# Fitting a nanobody to a YCII-related protein

How does a binder grip a surface where greasy and charged side chains lie side by side? Covering hydrocarbon is usually favorable, but taking water away from a charge is costly unless a partner replaces it. Our target, a YCII-related domain-containing protein from Cohnella, poses this problem to a nanobody.

The target sequence is: MADFIVELPVLDASKAEKHLKAHIEFLDRLRESGVVLANGRFADGSGGLVIYRGESRESVQELVERDPFVANGVRSYIIREWLAKWGAGPSAARDLSGH

The starting nanobody is: QVQLQESGGGLVMTGGSLRLSCAVSGRISDVLAVAWFRQAPGKEREFVSGMVLINGRTYSADSVKDRFTISRDKTKNTVYLQMNSLKPEDTAVYYCAAVLLFGSTISNLRTRGDYWGQGTQVTVSS

Here is the predicted structure of the unmutated complex.
Amino acid sequence: MADFIVELPVLDASKAEKHLKAHIEFLDRLRESGVVLANGRFADGSGGLVIYRGESRESVQELVERDPFVANGVRSYIIREWLAKWGAGPSAARDLSGH
Amino acid sequence: QVQLQESGGGLVMTGGSLRLSCAVSGRISDVLAVAWFRQAPGKEREFVSGMVLINGRTYSADSVKDRFTISRDKTKNTVYLQMNSLKPEDTAVYYCAAVLLFGSTISNLRTRGDYWGQGTQVTVSS
């Protein structure tokens, strides 16, 4: 398993309203499952970021291409494998014996 | 379309073991997770154990996590539920369900399935 940063820059904002609900539901399901570790939009409105955990770049790309914003031309995508080092989070701070 | 077929149910003594199988066919690439649920007579259906197919992550109800193990055989597109140390309280019809990448409602891996099998009876006697 490896981590991937997926940028989703805006391609055609006029299509966003039509596909927004499906895009949110797609990411919600993947986040609940642990396939997506985190996602969010950039505050400047330029697009969004999704952090995937997957077996390969190819498997992540297949999922990314099924994202309703990508599939319908609302956003494009850029995938980079990320050798992440994770910081302490709220749950890690609470559990200092965590392994 | 996704189809699911359960097998492996039966009668077993308290403390015994069973392995249930869920054969998955159709558009398997649409399936995010496969989960087992059970329903005892007069009770609501409850979540038992599930697996996210894409990453292999497993998740289980607290009441069974020490006794039940979920696994899969990718070559057969089959998900297994190994049930050990069975108790009379485990008596139920067991259903497997598929959760799709694209569902019709709010997703929750522990409460909903998009497609369901017909169920297999498990009976644990004293």

Numbering runs sequentially along each chain and follows no antibody scheme. Every structure and outcome here is a computer prediction, and none has been measured.

On the target, one helical stretch presents F26, R29, L30, E32 and S33, and another presents L63, R66 and P68. Beside them lie M1, V35 and E55 in loops and R53 in a strand. The nanobody meets this site with its three binding loops, CDR1, CDR2 and CDR3. Each candidate is made from, and compared with, the best design so far, which we call the baseline.

## CDR2 and the flank of CDR3

What happens if we combine I54V and N55T in CDR2 with I106K and S107Y in CDR3? Predicted affinity is much higher, and all four swaps enter the baseline. V54 keeps the packing against target V35 and L63 and adds a backbone-to-backbone hydrogen bond with target E55. Position 55 exchanges a hydrogen bond to the target's S33 backbone for packing against M1, V35 and R53.

In CDR3, the serine's hydrogen bond to target E32 gives way to a tyrosine ring lying across R29, E32 and S33, while K106 only grazes the surface. Elsewhere, binder L32 gains contact with target L30, and binder V52 and L109 lose their packing. Broader coverage at 55 and 107 plausibly helps, but we cannot divide the credit among four swaps.

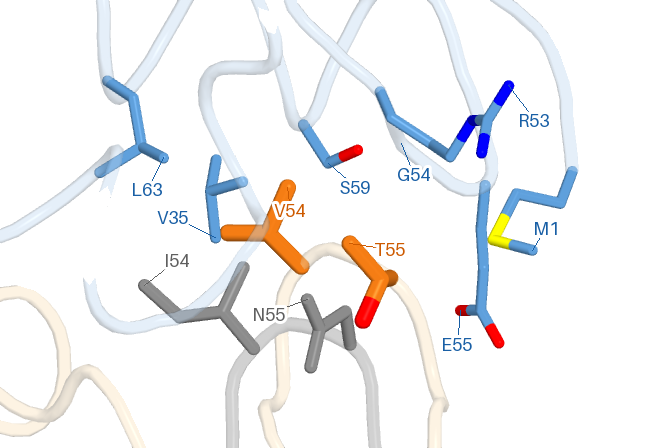
N55T and I54V, with old side chains in gray, new ones in orange, and target residues including M1, V35, R53, E55 and L63 in blue. Here and below, any dashes link polar atoms that lie close in one sampled model; the discussion ignores those that don't recur across predictions.

How about I28T in CDR1, R57N in CDR2 and R112N in CDR3? This candidate ranks higher and becomes the baseline. Binder R57 gives up a hydrogen bond to the backbone of target L96, and the asparagine merely brushes target M1. Positions 28 and 112 have no lasting contact before or after, so the contacts do not explain the gain.

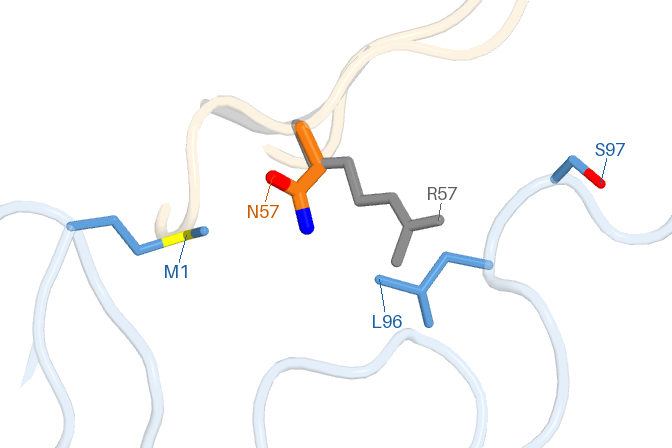
R57N, shown with target M1, L96 and S97.

Where do Y59F in CDR2 and Y107D and R110K in CDR3 take us? Predicted affinity is much lower, so the baseline stands. D107 hardly reaches target E32, where the tyrosine covers three residues, and F59 loosens the contact with target S97. Position 110 stays marginal. V54 loses its backbone bond and T55 its contact with target R53, though binder L32, G103 and L109 pick up contacts. Replacing a ring with a negative charge beside a glutamate is a likely culprit, but it is not tested alone.

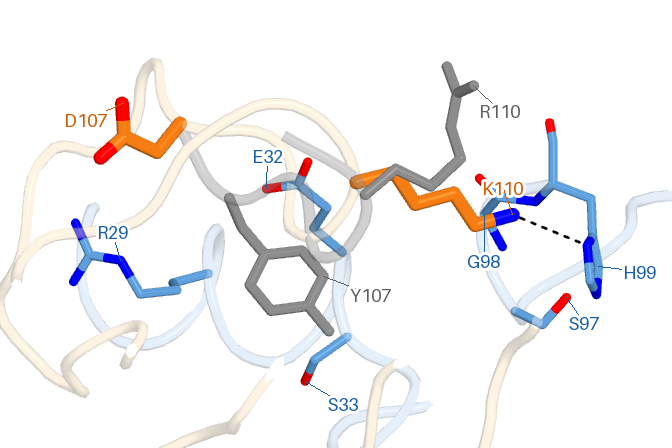
Y107D and R110K, with target residues including R29, E32, S33 and H99.

## CDR1 beside the target's R66

Does S29R, alone in the binder's CDR1, change anything? Predicted affinity is essentially unchanged, and we keep the serine. The arginine preserves the backbone hydrogen bond to target R66 and adds a salt bridge with target E62. An exposed ion pair may earn only enough to pay for displacing water and restraining a flexible side chain.

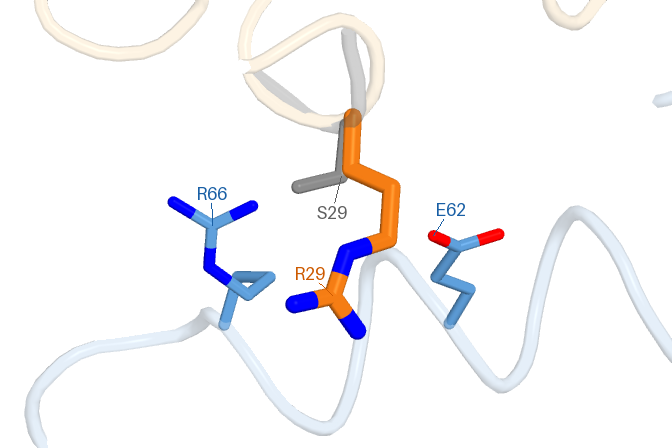
The binder's S29R, shown with target E62 and R66.

## Around the target's M1 and R29

What do you expect from T55D in CDR2 with G103Q and Y107H in CDR3? The candidate ranks far lower and is dropped. It has no reliably predicted position on the target, so we can reason only from the baseline. There, G103 skims target R29, while T55 and Y107 both make packing contacts. A charge beside target V35 and a smaller, more polar ring at 107 could each be costly.

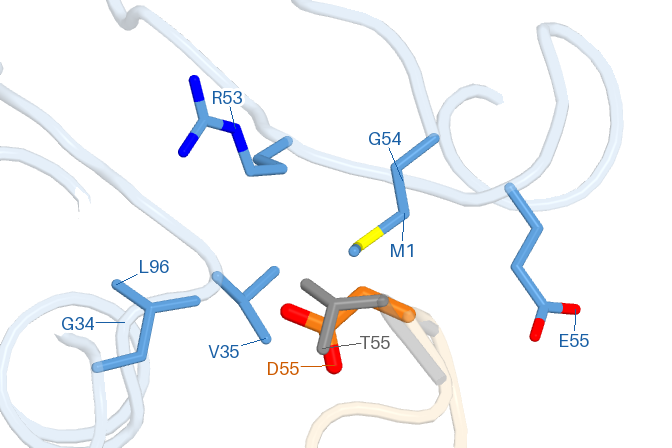
T55D among target residues including M1, V35, R53 and E55.

And from Y59N in CDR2 with L100T, K106T and N108D in CDR3? Together they are expected to hurt, and none is kept. T100 retains the backbone hydrogen bond to target R29, position 106 still just grazes that arginine, and 108 stays out of contact. The visible loss is Y59's packing against target S97, although effects on the shape of CDR3 could also contribute.

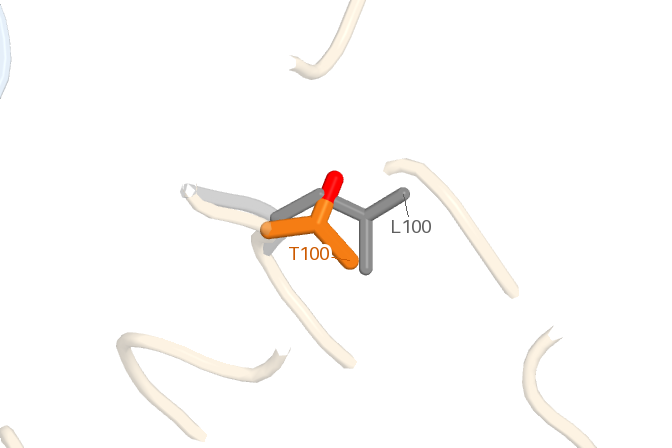
L100T, with no target residue close enough to be drawn.

How does the single CDR2 swap N57I fare? It ranks lower, so the asparagine stays. Isoleucine turns a glancing touch on target M1 into real packing, which looks attractive and leaves the result unexplained. An added contact does not guarantee a better prediction.

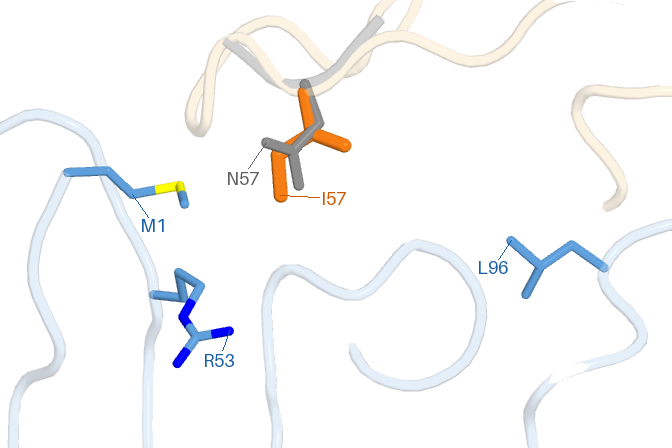
N57I, shown with target M1, R53 and L96.

## The hydrophobic patch and its rim

Suppose we make L32H in CDR1 with V54Y and Y59P in CDR2: what follows? Predicted affinity falls sharply, and the baseline holds. No dependable bound arrangement emerges. In the baseline, L32 rests against target L30 and S33, V54 against V35 and L63, and Y59 against S97. Histidine brings polarity to a greasy contact, tyrosine may be too bulky for the valine's place, and proline can distort a backbone. Any of these might be responsible.

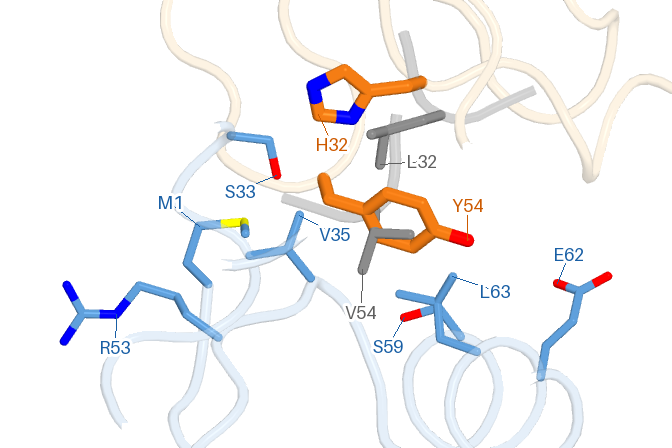
V54Y and L32H, with target residues including S33, V35 and L63.

What about L101I, G103L and R110Q, all in CDR3? This candidate ranks much lower and is set aside. L101 lies against target F26, L30, L63 and R66. Isoleucine keeps F26, L63 and the backbone bond to target R29, but loses L30 and R66. Position 103 still skims target R29, and 110 loses a faint touch on target H99. Isoleucine branches nearer the backbone and may fit this patch less well, though giving up a flexible glycine could matter too.

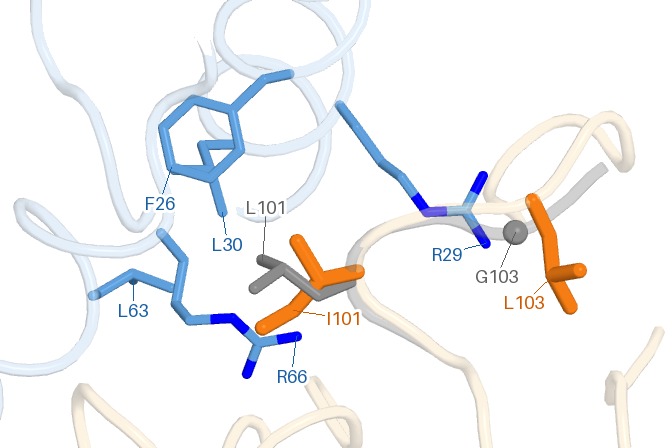
L101I and G103L, shown with target F26, R29, L30, L63 and R66.

How does the design respond to L32F in CDR1, N57G in CDR2, and F102L and L109I in CDR3? These swaps are expected to hurt badly, and we leave them behind. The complex is too uncertain to read. In the baseline, N57 and L109 offer little contact, whereas L32 meets target L30 and S33, and F102 nestles against F26, R66 and P68. Enlarging one packed side chain and shrinking another may spoil the fit even though both remain hydrophobic.

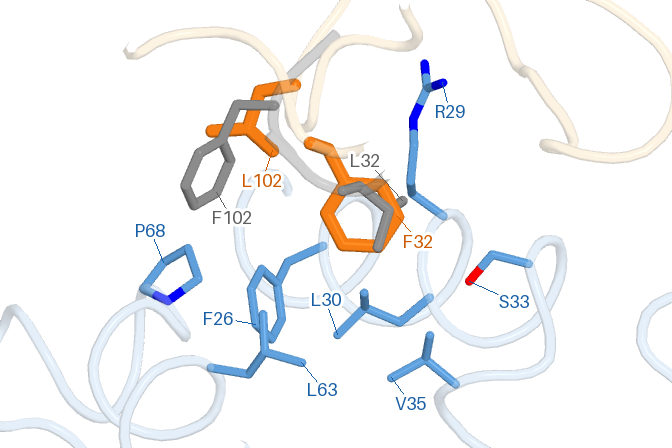
L32F and F102L, with target residues including F26, L30, S33 and P68.

What does T55I do by itself in CDR2? Predicted affinity is lower, and threonine remains. Isoleucine keeps the contacts with target M1, V35 and R53 and adds G34, so no lost contact accounts for this. Both side chains branch at the same carbon, but threonine is smaller and carries a hydroxyl, which may better suit a rim that is partly greasy and partly charged.

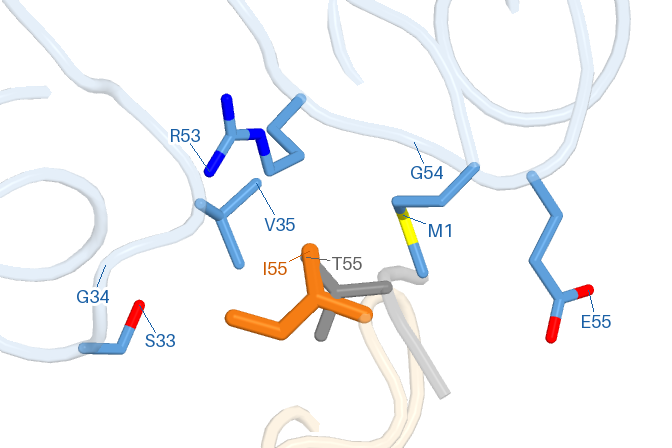
T55I among target residues including M1, G34, V35 and R53.

## The loops along the target's helices

Where would you place D30E in CDR1 with G103Y and Y107K in CDR3? It ranks far below the baseline and is discarded. The new contacts cannot be assigned with any confidence. Glutamate lengthens the side chain that forms a salt bridge with target R66, tyrosine adds bulk near target R29, and lysine replaces the ring on that same arginine with a like charge. Each is a plausible liability.

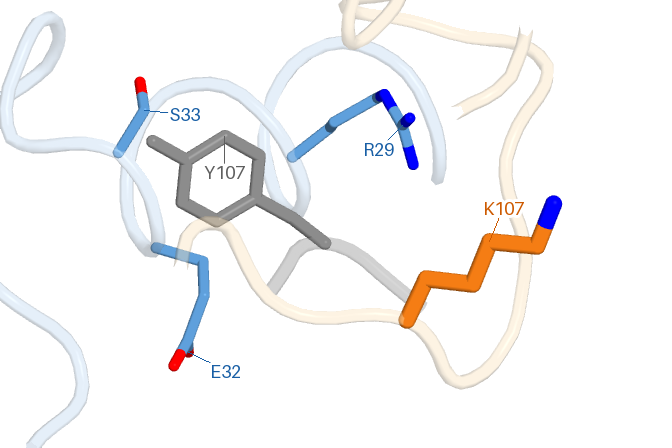
Y107K, with the variant laid onto the earlier design's pose beside target R29, E32 and S33.

What comes of one swap per loop, R27T in CDR1, Y59F in CDR2 and F102A in CDR3? Predicted affinity is far lower, so nothing carries forward. Again the binder cannot be placed reliably. Removing binder R27 should ease repulsion from target R66, and Y59F removes only a hydroxyl from the ring against target S97. Alanine, however, deletes the ring that meets target F26, R66 and P68, making it the leading suspect.

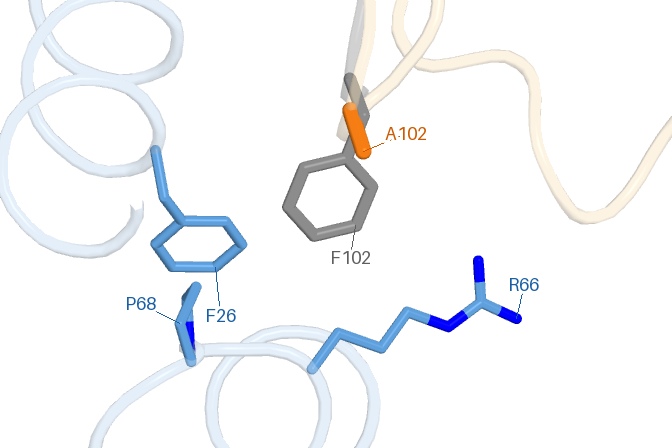
F102A, shown with target F26, R66 and P68.

What if V54I and T55N in CDR2 accompany L100D and Y107S in CDR3? The combination is expected to hurt greatly, and the baseline is unchanged. No trustworthy complex is predicted. Three swaps restore starting residues, presumably surrendering the backbone bond at 54 and the packing at 55 and 107. Aspartate at 100 might seem a partner for target R29, but the baseline's contact there is a backbone hydrogen bond, and we cannot separate this swap's effect.

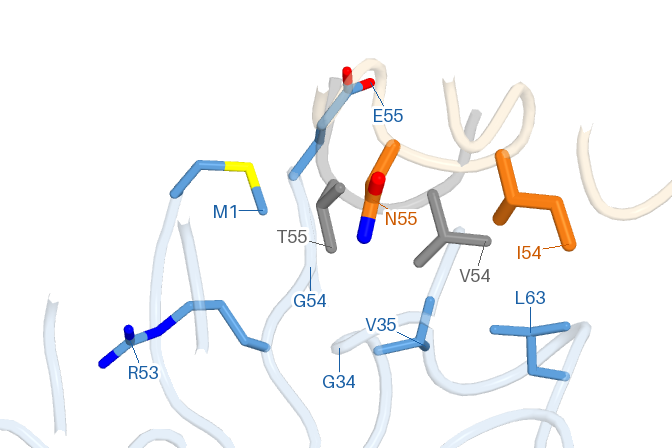
T55N and V54I, with target residues including M1, V35, R53, E55 and L63.

## CDR3 and neighboring CDR1

Does G113I, toward the end of CDR3, make a difference? Predicted affinity is higher, and isoleucine joins the baseline. Neither residue makes steady contact with the target, so the interface offers no direct explanation. Replacing glycine with a branched side chain restricts the backbone and might steady the loop next to binder D114, which pairs with target R29.

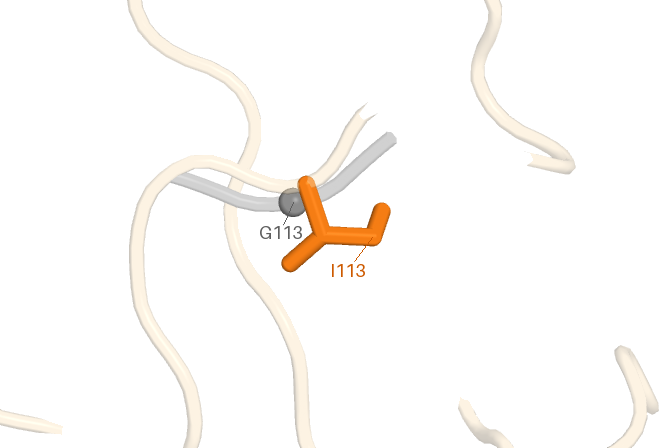
G113I, with no target residue near enough to be drawn.

What happens with Y107S alone in CDR3? The candidate ranks much lower, and tyrosine stays. Serine only brushes target R29 and E32, where the ring covers both along with S33. Binder T105 also loses its backbone bond to target R29, while L101 gains contact with target L30. This swap isolates position 107, and it suggests that the broad ring both covers the helix and supports the neighboring loop.

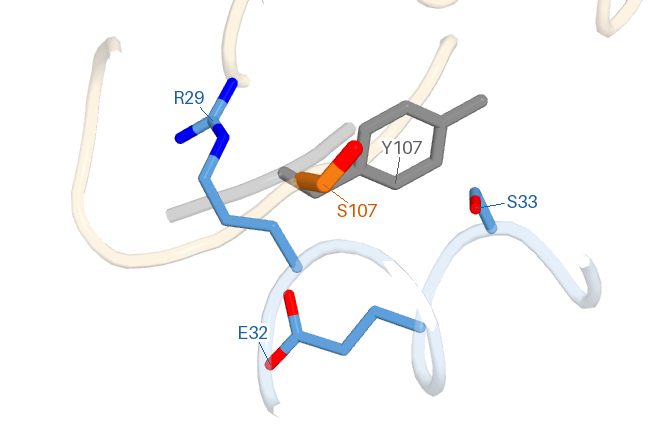
Y107S, shown with target R29, E32 and S33.

How does L32I in CDR1, an exchange of isomers, compare? It is expected to hurt, so we keep leucine. Packing against target L30 dwindles to a light touch, although binder L101 now reaches that residue. With size and greasiness nearly equal, the position of the branch is the likely cause.

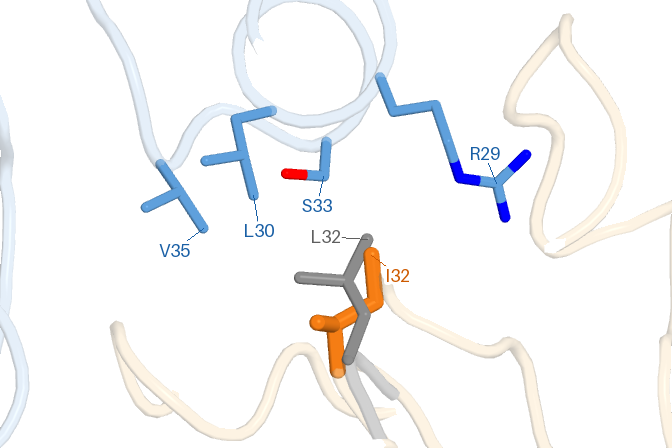
L32I, shown with target R29, L30, S33 and V35.

## The whole interface

The best design overall carries I28T, I54V, N55T, R57N, I106K, S107Y, R112N and G113I. Its predicted affinity is far higher than that of the starting nanobody, and its interface is modelled with confidence.

Its sequence is: QVQLQESGGGLVMTGGSLRLSCAVSGRTSDVLAVAWFRQAPGKEREFVSGMVLVTGNTYSADSVKDRFTISRDKTKNTVYLQMNSLKPEDTAVYYCAAVLLFGSTKYNLRTNIDYWGQGTQVTVSS

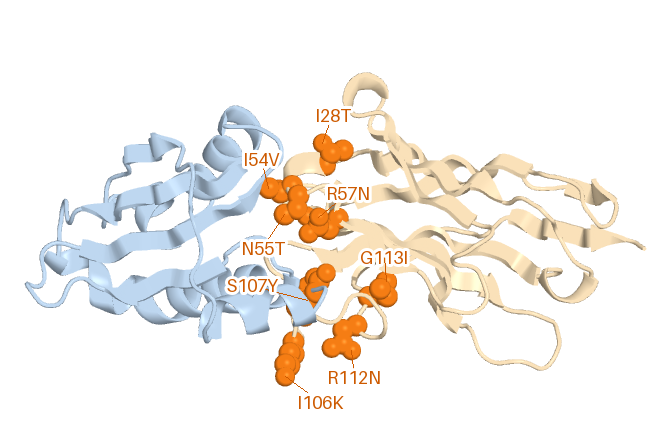
The whole final complex, with the target in pale blue, the binder in pale orange, and side chains that differ from the start as orange spheres.

So what does this target want from a binder? The predictions favor closely fitted hydrophobic side chains on its helices: leucine at binder 32 against target L30, leucine at 101 against L63 and R66, and phenylalanine at 102 against F26, R66 and P68. They favor tyrosine at 107 across target R29, E32 and S33. In CDR2 they favor compact branched residues, with V54 against target V35 and L63 and bonded to the E55 backbone, and T55 against M1, V35 and R53. Single swaps support the choices at 32, 55 and 107, as well as isoleucine over glycine at 113, while the others are inferred from combinations.

Around this packing, the favored design gives the target's charges partners. Target R66 pairs with binder D30, target E55 with framework residues R72 and K74, and target R29 with binder D114, backed by backbone hydrogen bonds involving L100, L101 and T105.

The predictions disfavor candidates that shrink or charge the aromatic positions, reshape the packed leucines, or bring bulk or charge to 54 and 55. Nor do they reward contacts for their own sake, since extra packing at 55 or 57 lowers predicted affinity and an extra salt bridge from binder position 29 leaves it about the same.